User: The target is biotin attachment protein: MAEYTVVLPQYGMGMQDGEIVRWLKQPGDVVNEGDTLVEVEAAKTTVEVPSPVSGTLTRIVAEVGETIDVRAPIAIIETA

The starting antibody Fv, numbered sequentially along each chain (H: heavy, L: light, target residues unprefixed), is: VH: QVQLVQSGSELKKPGASVKVSCKASGYTSIQYYMHWVRQAPGQGLEWMGWINVAIGKPTYADDFKGRFVFSLDTSVSTAYLQISSLKAEDTAVYYCARDQPRILEIQYWGQGTLVTVSS VL: DIVMTQSPLSLPVTPGEPASISCKSSQSLLSPNGVIIFLAWYLQKPGQSPQLLIYWESKRASGVPDRFSGSGSGTDFTLKISRVEAEDVGVYYCKQSLGGHAFGQGTKLEIK

The two are predicted to dock like this:
């Protein structure tokens, strides 16, 4: 059982951070690779962050309303 | 700010049980892990495990599977460590510690609780 | 399990001199996505609880003086204190957090 640290990806050139708008998954939820985890606002555009792996979302580390730098942690997924 | 206040020292006989409390304040999010760390007299720090506060799930280091139980009472923002069937070798200071979610690392420590187990 | 091995275990220093503490992990501490190195350093001053100094190999925690720095290469990590002050005495621990958590044995820094 391993922990996967999900980070805020860089979606466009020049993106430096994003604001967490809404989590679509909660701690304890099973997620599949590609499932949308969270909506993020960057440069007046809302982008969806997909899960990079399948597993269980165990922790939300970047909460709604926080501004998170690109490549900073946002969630933890427990994998098999 | 964030504070962790632990219950007072305990003097116990072998075979007894002890329950150490750790009351958290100054933080409203439940998106953290509460860790327990042991330090025997004159020895180094030993990670015992954590409890995921958001889902109430404990995880124990291998050496602490058995007599050690982590639990929560969220109504009073308190985590507990219970040790059953106490042995002399359980004599140690027990720390609760909370991580900082944004850095995924233990940052806030309780003052420690000395548990002494002697005949 | 990931084993953390520190050296030296005792480090006498003269105030004003540099100090260097080594920590080796039994395997890489790099996250699977290649972004974060899960290595931290703690100081436990005499009679006190531990305090975080460095996280993610090289980031200083809030309030930590810039005379403390962390670095690493592969499985080898180093904490440096550029100019030791009397308040720096205590036991220094490295810790991994990639797979569970595990502390090194500690390095006792003492003033000569």
């Amino acid at each position: 059982m391993a922990e996967y640290t999900v980070v805020l990806p860089q979606y466009g050139m020049g993106m430096q951070d994003g604001e967490i708008v809404r989590w679509l998954k909660q701690p304890g939820d099973v997620v599949n690779e590609g499932d949308t985890l969270v909506e993020v606002e960057a440069a007046k555009t809302t982008v969806e962050v997909p899960s990079p792996v399948s597993g269980t979302l165990t922790r939300i580390v970047a909460e709604v309303g926080e501004t998170i730098d690109v490549r900073a942690p946002i969630a933890i997924i427990e994998t098999a | 700010q964030v504070q962790l206040v632990q219950s007072g020292s305990e003097l116990k006989k072998p075979g007894a049980s002890v329950k150490v409390s750790c009351k958290a304040s100054g933080y409203t999010s439940i998106q953290y892990y509460m860790h327990w760390v042991r330090q025997a007299p004159g020895q180094g720090l030993e990670w015992m495990g954590w409890i995921n506060v958001a889902i109430g799930k404990p995880t124990y280091a291998d050496d602490f599977k058995g007599r050690f139980v982590f639990s929560l009472d969220t109504s009073v923002s308190t985590a507990y460590l219970q040790i059953s069937s106490l042995k002399a070798e359980d004599t140690a200071v027990y720390y609760c510690a909370r991580d900082q979610p944004r850095i995924l690392e233990i940052q806030y420590w309780g003052q420690g609780t000395l548990v002494t187990v002697s005949s | 399990d990931i084993v953390m091995t520190q050296s030296p275990l005792s480090l006498p220093v003269t105030p004003g001199e540099p100090a260097s503490i080594s920590c080796k992990s039994s395997q890489s501490l790099l996250s699977p996505n290649g972004v974060i190195i899960f290595l931290a350093w703690y100081l436990q001053k005499p009679g006190q609880s531990p305090q975080l100094l460095i996280y993610w190999e090289s980031k200083r925690a809030s309030g930590v003086p810039d005379r403390f720095s962390g670095s690493g290469s592969g499985t080898d990590f180093t904490l440096k204190i550029s100019r030791v002050e009397a308040e720096d005495v205590g036991v220094y621990y490295c810790k991994q957090s990639l797979g569970g958590h595990a502390f090194g044995q500690g390095t006792k820094l003492e003033i000569k």

Expert: All structures and binding effects here come from computation, not measurement.

User: The first candidate is H:Pro101Arg, in CDR-H3, where the proline rests on Val61. True or false: it is predicted to favor binding.

Expert: True, and by a large margin. Arginine keeps the Val61 contact, hydrogen-bonds to Arg59 and the Val61 backbone, and forms salt bridges with Glu63 and Glu66. A long, positive side chain probably suits this acidic patch. This becomes the working design.

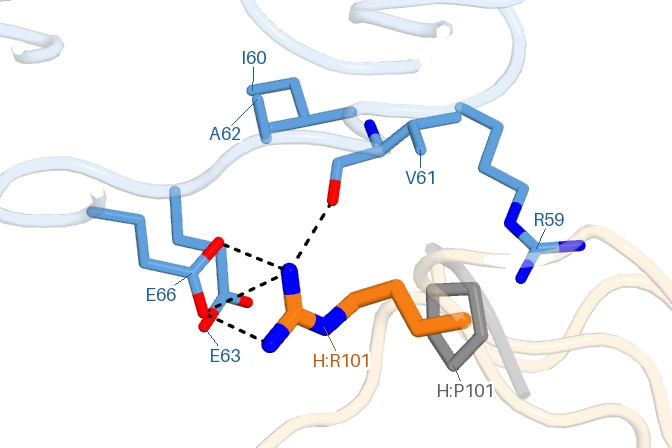
H:Pro101Arg near Val61, Glu63 and Glu66, with the old side chain gray, the new one orange and target residues blue. Only one of the repeated predictions is pictured each time, with dashes for its possible hydrogen bonds; only those that persist from model to model count as bonds in the text.

User: Next door, H:Gln100 only grazes Arg59. Is predicted binding enhanced by H:Gln100Asp?

Expert: No, diminished. Aspartate also just grazes Arg59, and H:Arg101 loses its backbone hydrogen bond to that residue. The shorter side chain may unsettle the loop.

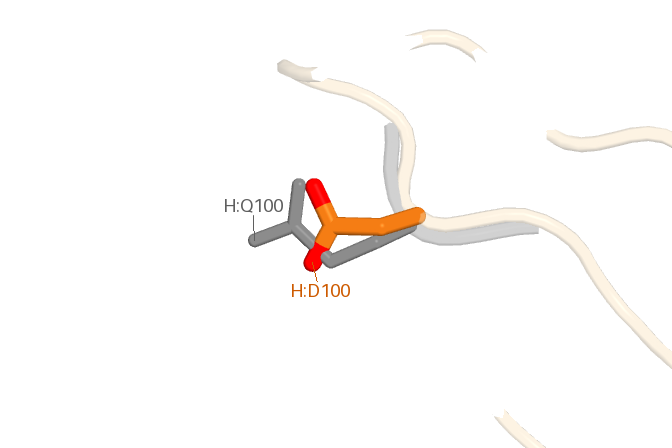
H:Gln100Asp, with no target residue near enough to show.

User: In CDR-L1, L:Val35 lies against Arg71. Would L:Val35Ile help or hurt in the model?

Expert: Neither, really. Isoleucine makes the same contact, while L:Asn33 loses its hydrogen bond to the Thr5 backbone. The extra bulk seems to add nothing, so valine stays.

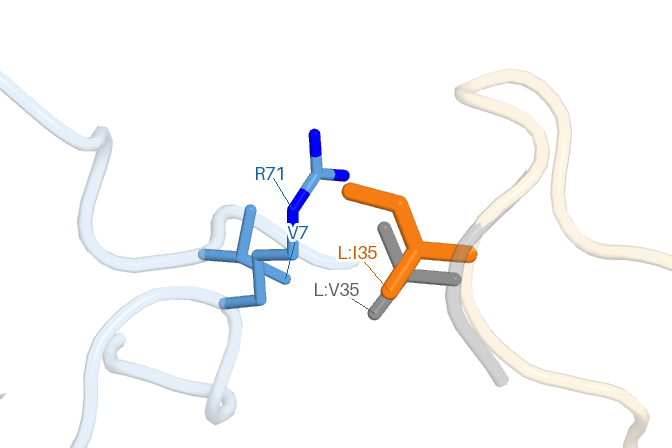
L:Val35Ile beside Val7 and Arg71.

User: H:Arg102 pairs with Glu66 and leans on Ile68. True or false: relative to the working design, H:Arg102Phe is expected to favor binding.

Expert: False; it is expected to disfavor it. The ring touches Glu66 and Ile68 but cannot form a salt bridge, and H:Arg101 loses its own with Glu63. Charge apparently matters here beyond packing.

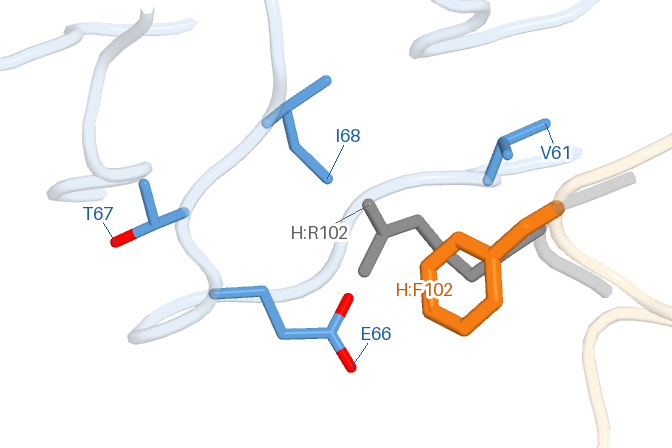
H:Arg102Phe beside Glu66 and Ile68.

User: In CDR-H1, H:Gln31 touches Ile60 and hydrogen-bonds to its backbone, while its own backbone bonds to Arg59. Is computed binding enhanced by H:Gln31Asn?

Expert: Yes, enhanced. Asparagine still touches Ile60 but trades those hydrogen bonds for one to Glu63, and H:Leu104 now meets Arg59. The shorter amide may fit better beside Glu63. The working design takes this substitution.

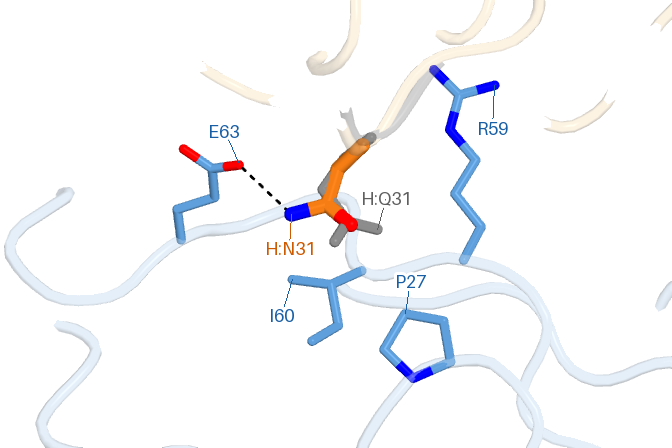
H:Gln31Asn near Arg59, Ile60 and Glu63.

User: H:Arg101 packs against Val61 and Glu63, bonds to the Val61 backbone, and bridges to Glu63 and Glu66. Would H:Arg101Lys help or hurt predicted binding?

Expert: Hurt. Lysine keeps the salt bridges but loses the packing and the backbone bond. H:Leu104 also leaves Arg59, though the H:Asn31 backbone bonds to it. Arginine's broad guanidinium group probably offers more than charge.

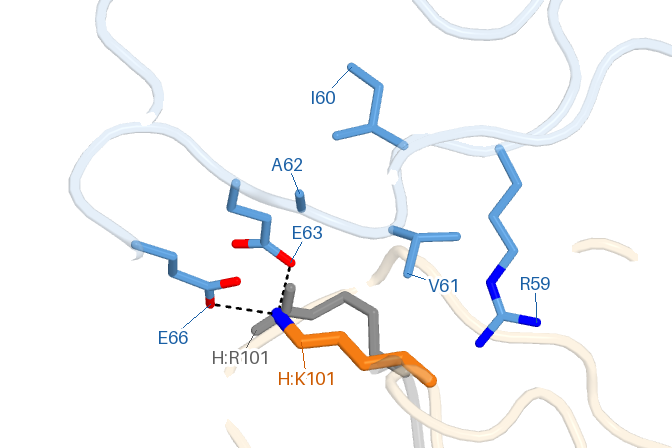
H:Arg101Lys near Val61, Glu63 and Glu66.

User: H:Ser29 hydrogen-bonds to Glu63. True or false: H:Ser29Lys would favor binding in the model.

Expert: False; it would disfavor it, even though lysine lies against Glu63 and forms a salt bridge. The contacts don't explain the drop.

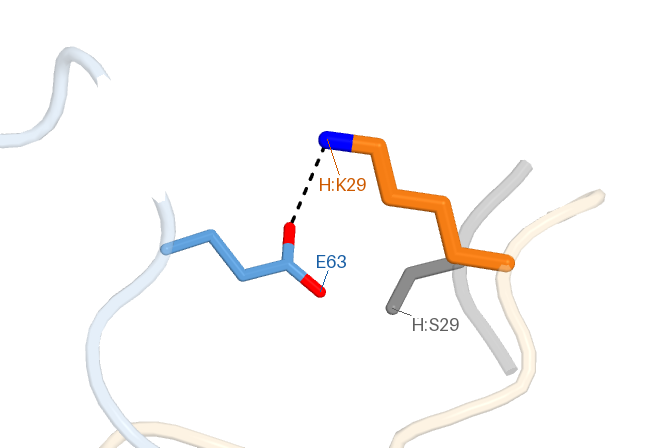
H:Ser29Lys beside Glu63.

User: L:Ser31, in CDR-L1, has no lasting contact with the target. Is predicted binding enhanced by L:Ser31Asp?

Expert: Yes, enhanced. Aspartate makes no lasting contact either, but L:Asn33 now touches and hydrogen-bonds to Tyr4 as L:Pro32 leaves it. The effect is probably indirect, through the loop's shape. It joins the working design.

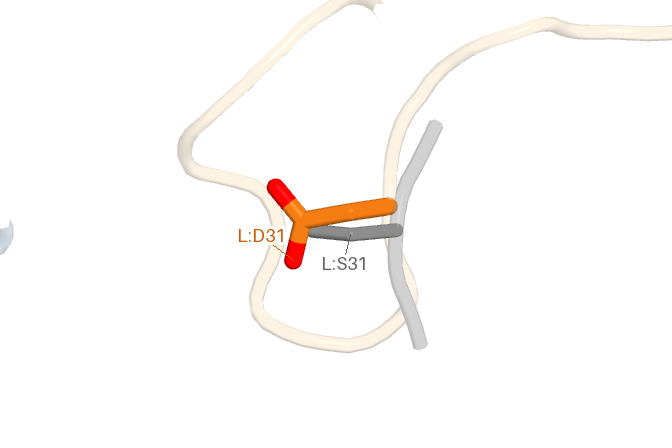
L:Ser31Asp, with no target residue near enough to show.

User: Back to H:Arg101, which engages Val61, Glu63 and Glu66. Would H:Arg101Thr be expected to help or hurt?

Expert: Hurt. Threonine touches only Val61, as proline did. It likely lacks the reach and charge for the glutamates.

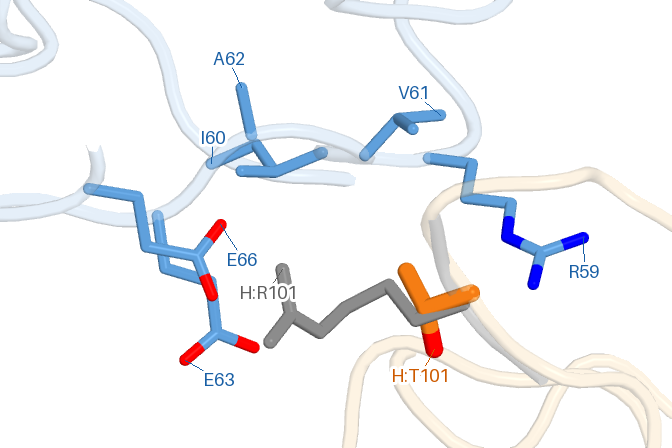
H:Arg101Thr near Val61, Glu63 and Glu66.

User: That arginine has the same partners as before L:Ser31Asp was added. True or false: on this background, H:Arg101Lys is predicted to favor binding.

Expert: False; it is again predicted to disfavor it. Lysine retains only the salt bridges. H:Arg102 lets go of Thr67 and Ile68, and H:Leu104 of Arg59, while H:Asn31 regains Arg59 and L:Pro32 regains Tyr4. Arginine may help seat the whole CDR-H3 loop.

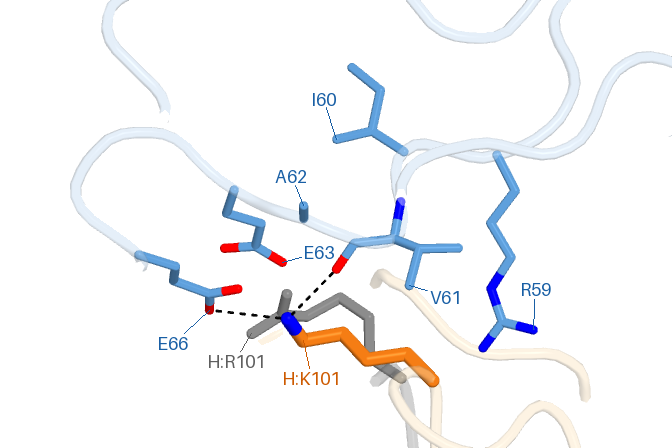
H:Arg101Lys on the updated design, near Val61, Glu63 and Glu66.

User: L:Ile36 sits against Pro73. Is modelled binding enhanced by L:Ile36Thr?

Expert: No, essentially unaltered. Threonine leaves Pro73 and only brushes Val7. L:Asp31 gains hydrogen bonds to Thr5, while H:Trp50 loses Glu3 and L:Asn33 loses its bond to Tyr4. These shifts may cancel, and isoleucine stays.

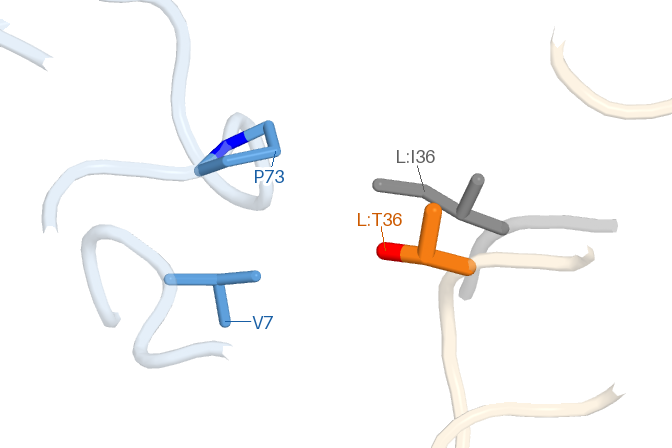
L:Ile36Thr near Val7 and Pro73.

User: H:Asn31 touches Ile60 and hydrogen-bonds to Glu63. Would H:Asn31Pro help or hurt, by prediction?

Expert: Hurt, badly. Proline merely skims Pro27 and Arg59. H:Ser29 loses its bond to Glu63 and H:Arg102 its bond to the Thr67 backbone, despite added light-chain contacts with Tyr4 and Val7. Proline cannot donate a hydrogen bond, and its rigid ring may distort CDR-H1.

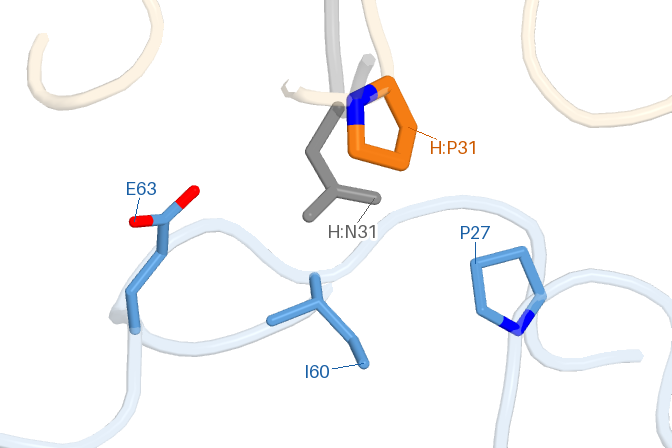
H:Asn31Pro near Pro27, Ile60 and Glu63.

User: H:Gln100 still just grazes Arg59. True or false: H:Gln100Glu would favor computed binding.

Expert: False; it would be about unaffected, so glutamine stays. Glutamate grazes Arg59 too. Since it shares aspartate's charge but glutamine's length, length may be what counts here.

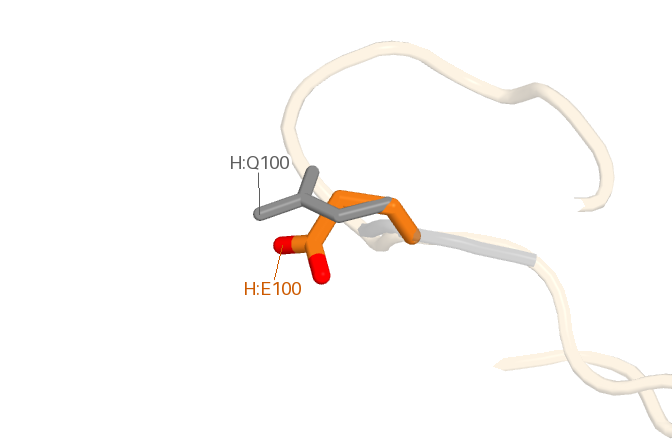
H:Gln100Glu, with no target residue near enough to show.

User: In CDR-H2, H:Ile55 covers Pro27, Gly28 and Thr58. Is predicted binding enhanced by H:Ile55Thr?

Expert: No, essentially unaltered. Threonine keeps only Pro27, and L:Pro32 returns to Tyr4. The wider coverage seems dispensable, though the substitution is not adopted.

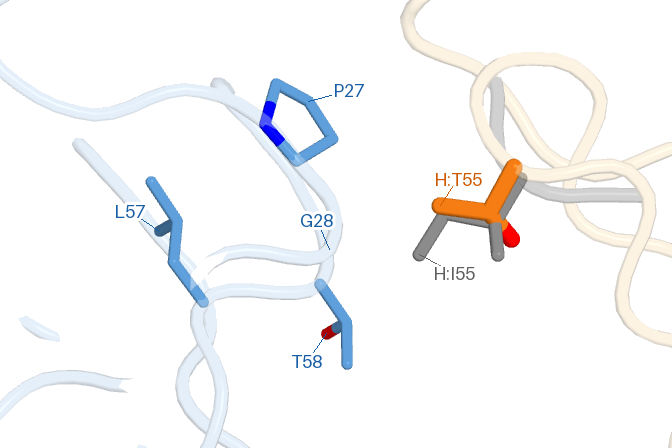
H:Ile55Thr near Pro27, Gly28 and Thr58.

User: L:Asn33 rests on Tyr4 and hydrogen-bonds to it and to the Thr5 backbone. Would L:Asn33Ile help or hurt in the model?

Expert: Hurt. Isoleucine packs against Tyr4 and Val7, but its side chain cannot hydrogen-bond. This target strand probably prefers a polar partner.

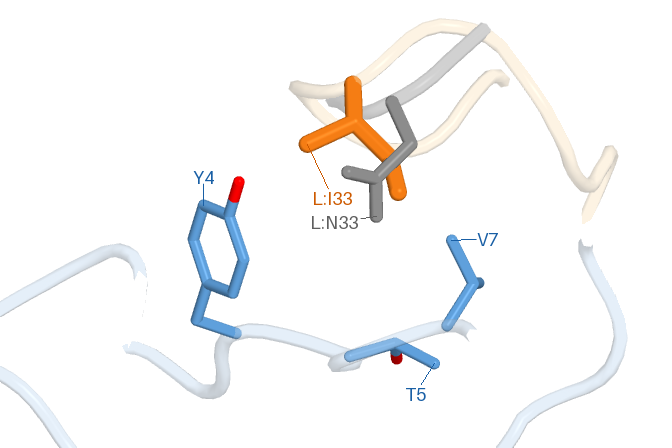
L:Asn33Ile beside Tyr4, Thr5 and Val7.

User: H:Asp99, in CDR-H3, forms a salt bridge with Arg59. True or false: H:Asp99Leu is expected to favor binding.

Expert: False; it is expected to disfavor it sharply. No reliable bound arrangement emerges, so the new contacts are unknown. Leucine plausibly leaves Arg59 without a countercharge in the midst of the interface.

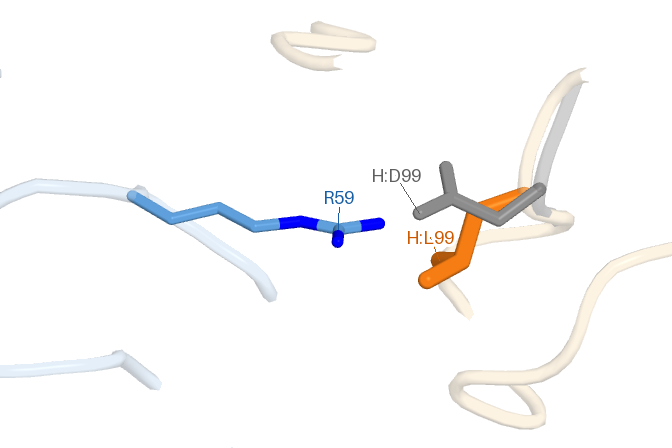
H:Asp99Leu laid onto the working design's pose, beside Arg59.

User: H:Tyr33 hydrogen-bonds to Glu3 and lies against Arg59. Is computed binding enhanced by H:Tyr33Arg?

Expert: No, essentially unaltered. Arginine forms a salt bridge with Glu3 but brings positive charge close to Arg59, which loses H:Leu104 and gains a bond to the H:Asn31 backbone. Attraction and repulsion may offset each other. Tyrosine stays.

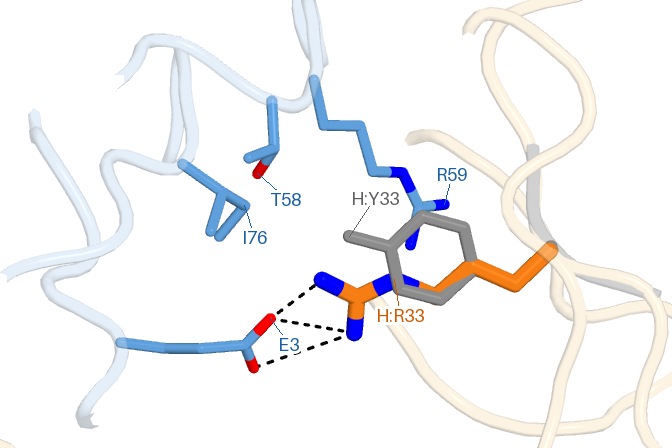
H:Tyr33Arg near Glu3 and Arg59.

User: H:Trp50, in CDR-H2, touches Glu3. Would H:Trp50Thr help or hurt predicted binding?

Expert: Neither, really, so it is not kept. Threonine has no persistent target contact, while the H:Arg101 backbone bonds to Arg59 and L:Pro32 meets Tyr4. The large ring may contribute little, or these gains may cover its loss.

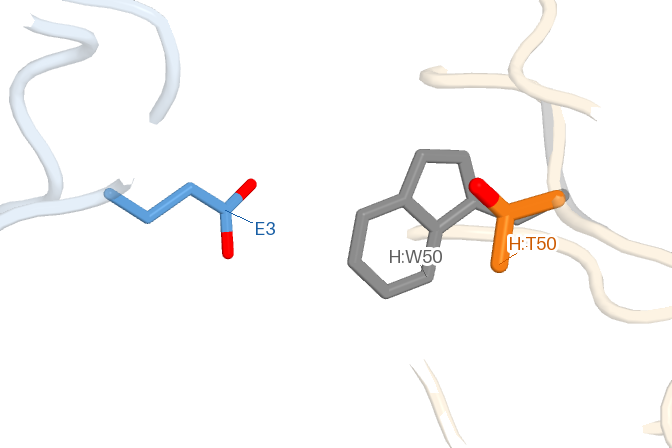
H:Trp50Thr near Glu3.

User: Which design comes out best?

Expert: The one with H:Pro101Arg + H:Gln31Asn + L:Ser31Asp. It is predicted to bind far better than the start, with a confidently modelled interface.

Its sequence is: VH: QVQLVQSGSELKKPGASVKVSCKASGYTSINYYMHWVRQAPGQGLEWMGWINVAIGKPTYADDFKGRFVFSLDTSVSTAYLQISSLKAEDTAVYYCARDQRRILEIQYWGQGTLVTVSS VL: DIVMTQSPLSLPVTPGEPASISCKSSQSLLDPNGVIIFLAWYLQKPGQSPQLLIYWESKRASGVPDRFSGSGSGTDFTLKISRVEAEDVGVYYCKQSLGGHAFGQGTKLEIK

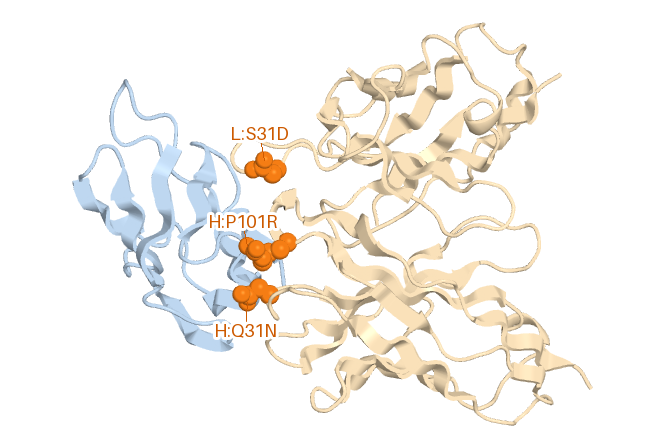
The final complex, with the target pale blue, the binder pale orange and the changed side chains as orange spheres.

User: What does this target want from a binder?

Expert: The predictions favor complementary charges from CDR-H3: aspartate at H:99 facing Arg59, arginine at H:101 spanning Val61, Glu63 and Glu66, and arginine at H:102 beside Glu66 and Ile68. Around these they favor small polar residues: H:Ser29 and H:Asn31 toward Glu63, and L:Asn33 along Tyr4 and Thr5, with L:Asp31 apparently helping indirectly. H:33, H:50, H:55, L:35 and L:36 each tolerate the substitution tried, without gain.

They argue against hydrophobic replacements at H:99, H:102 and L:33, proline at H:31, aspartate at H:100, and lysine, threonine or proline at H:101. Even a new salt bridge, as from lysine at H:29, can come with weaker predicted binding.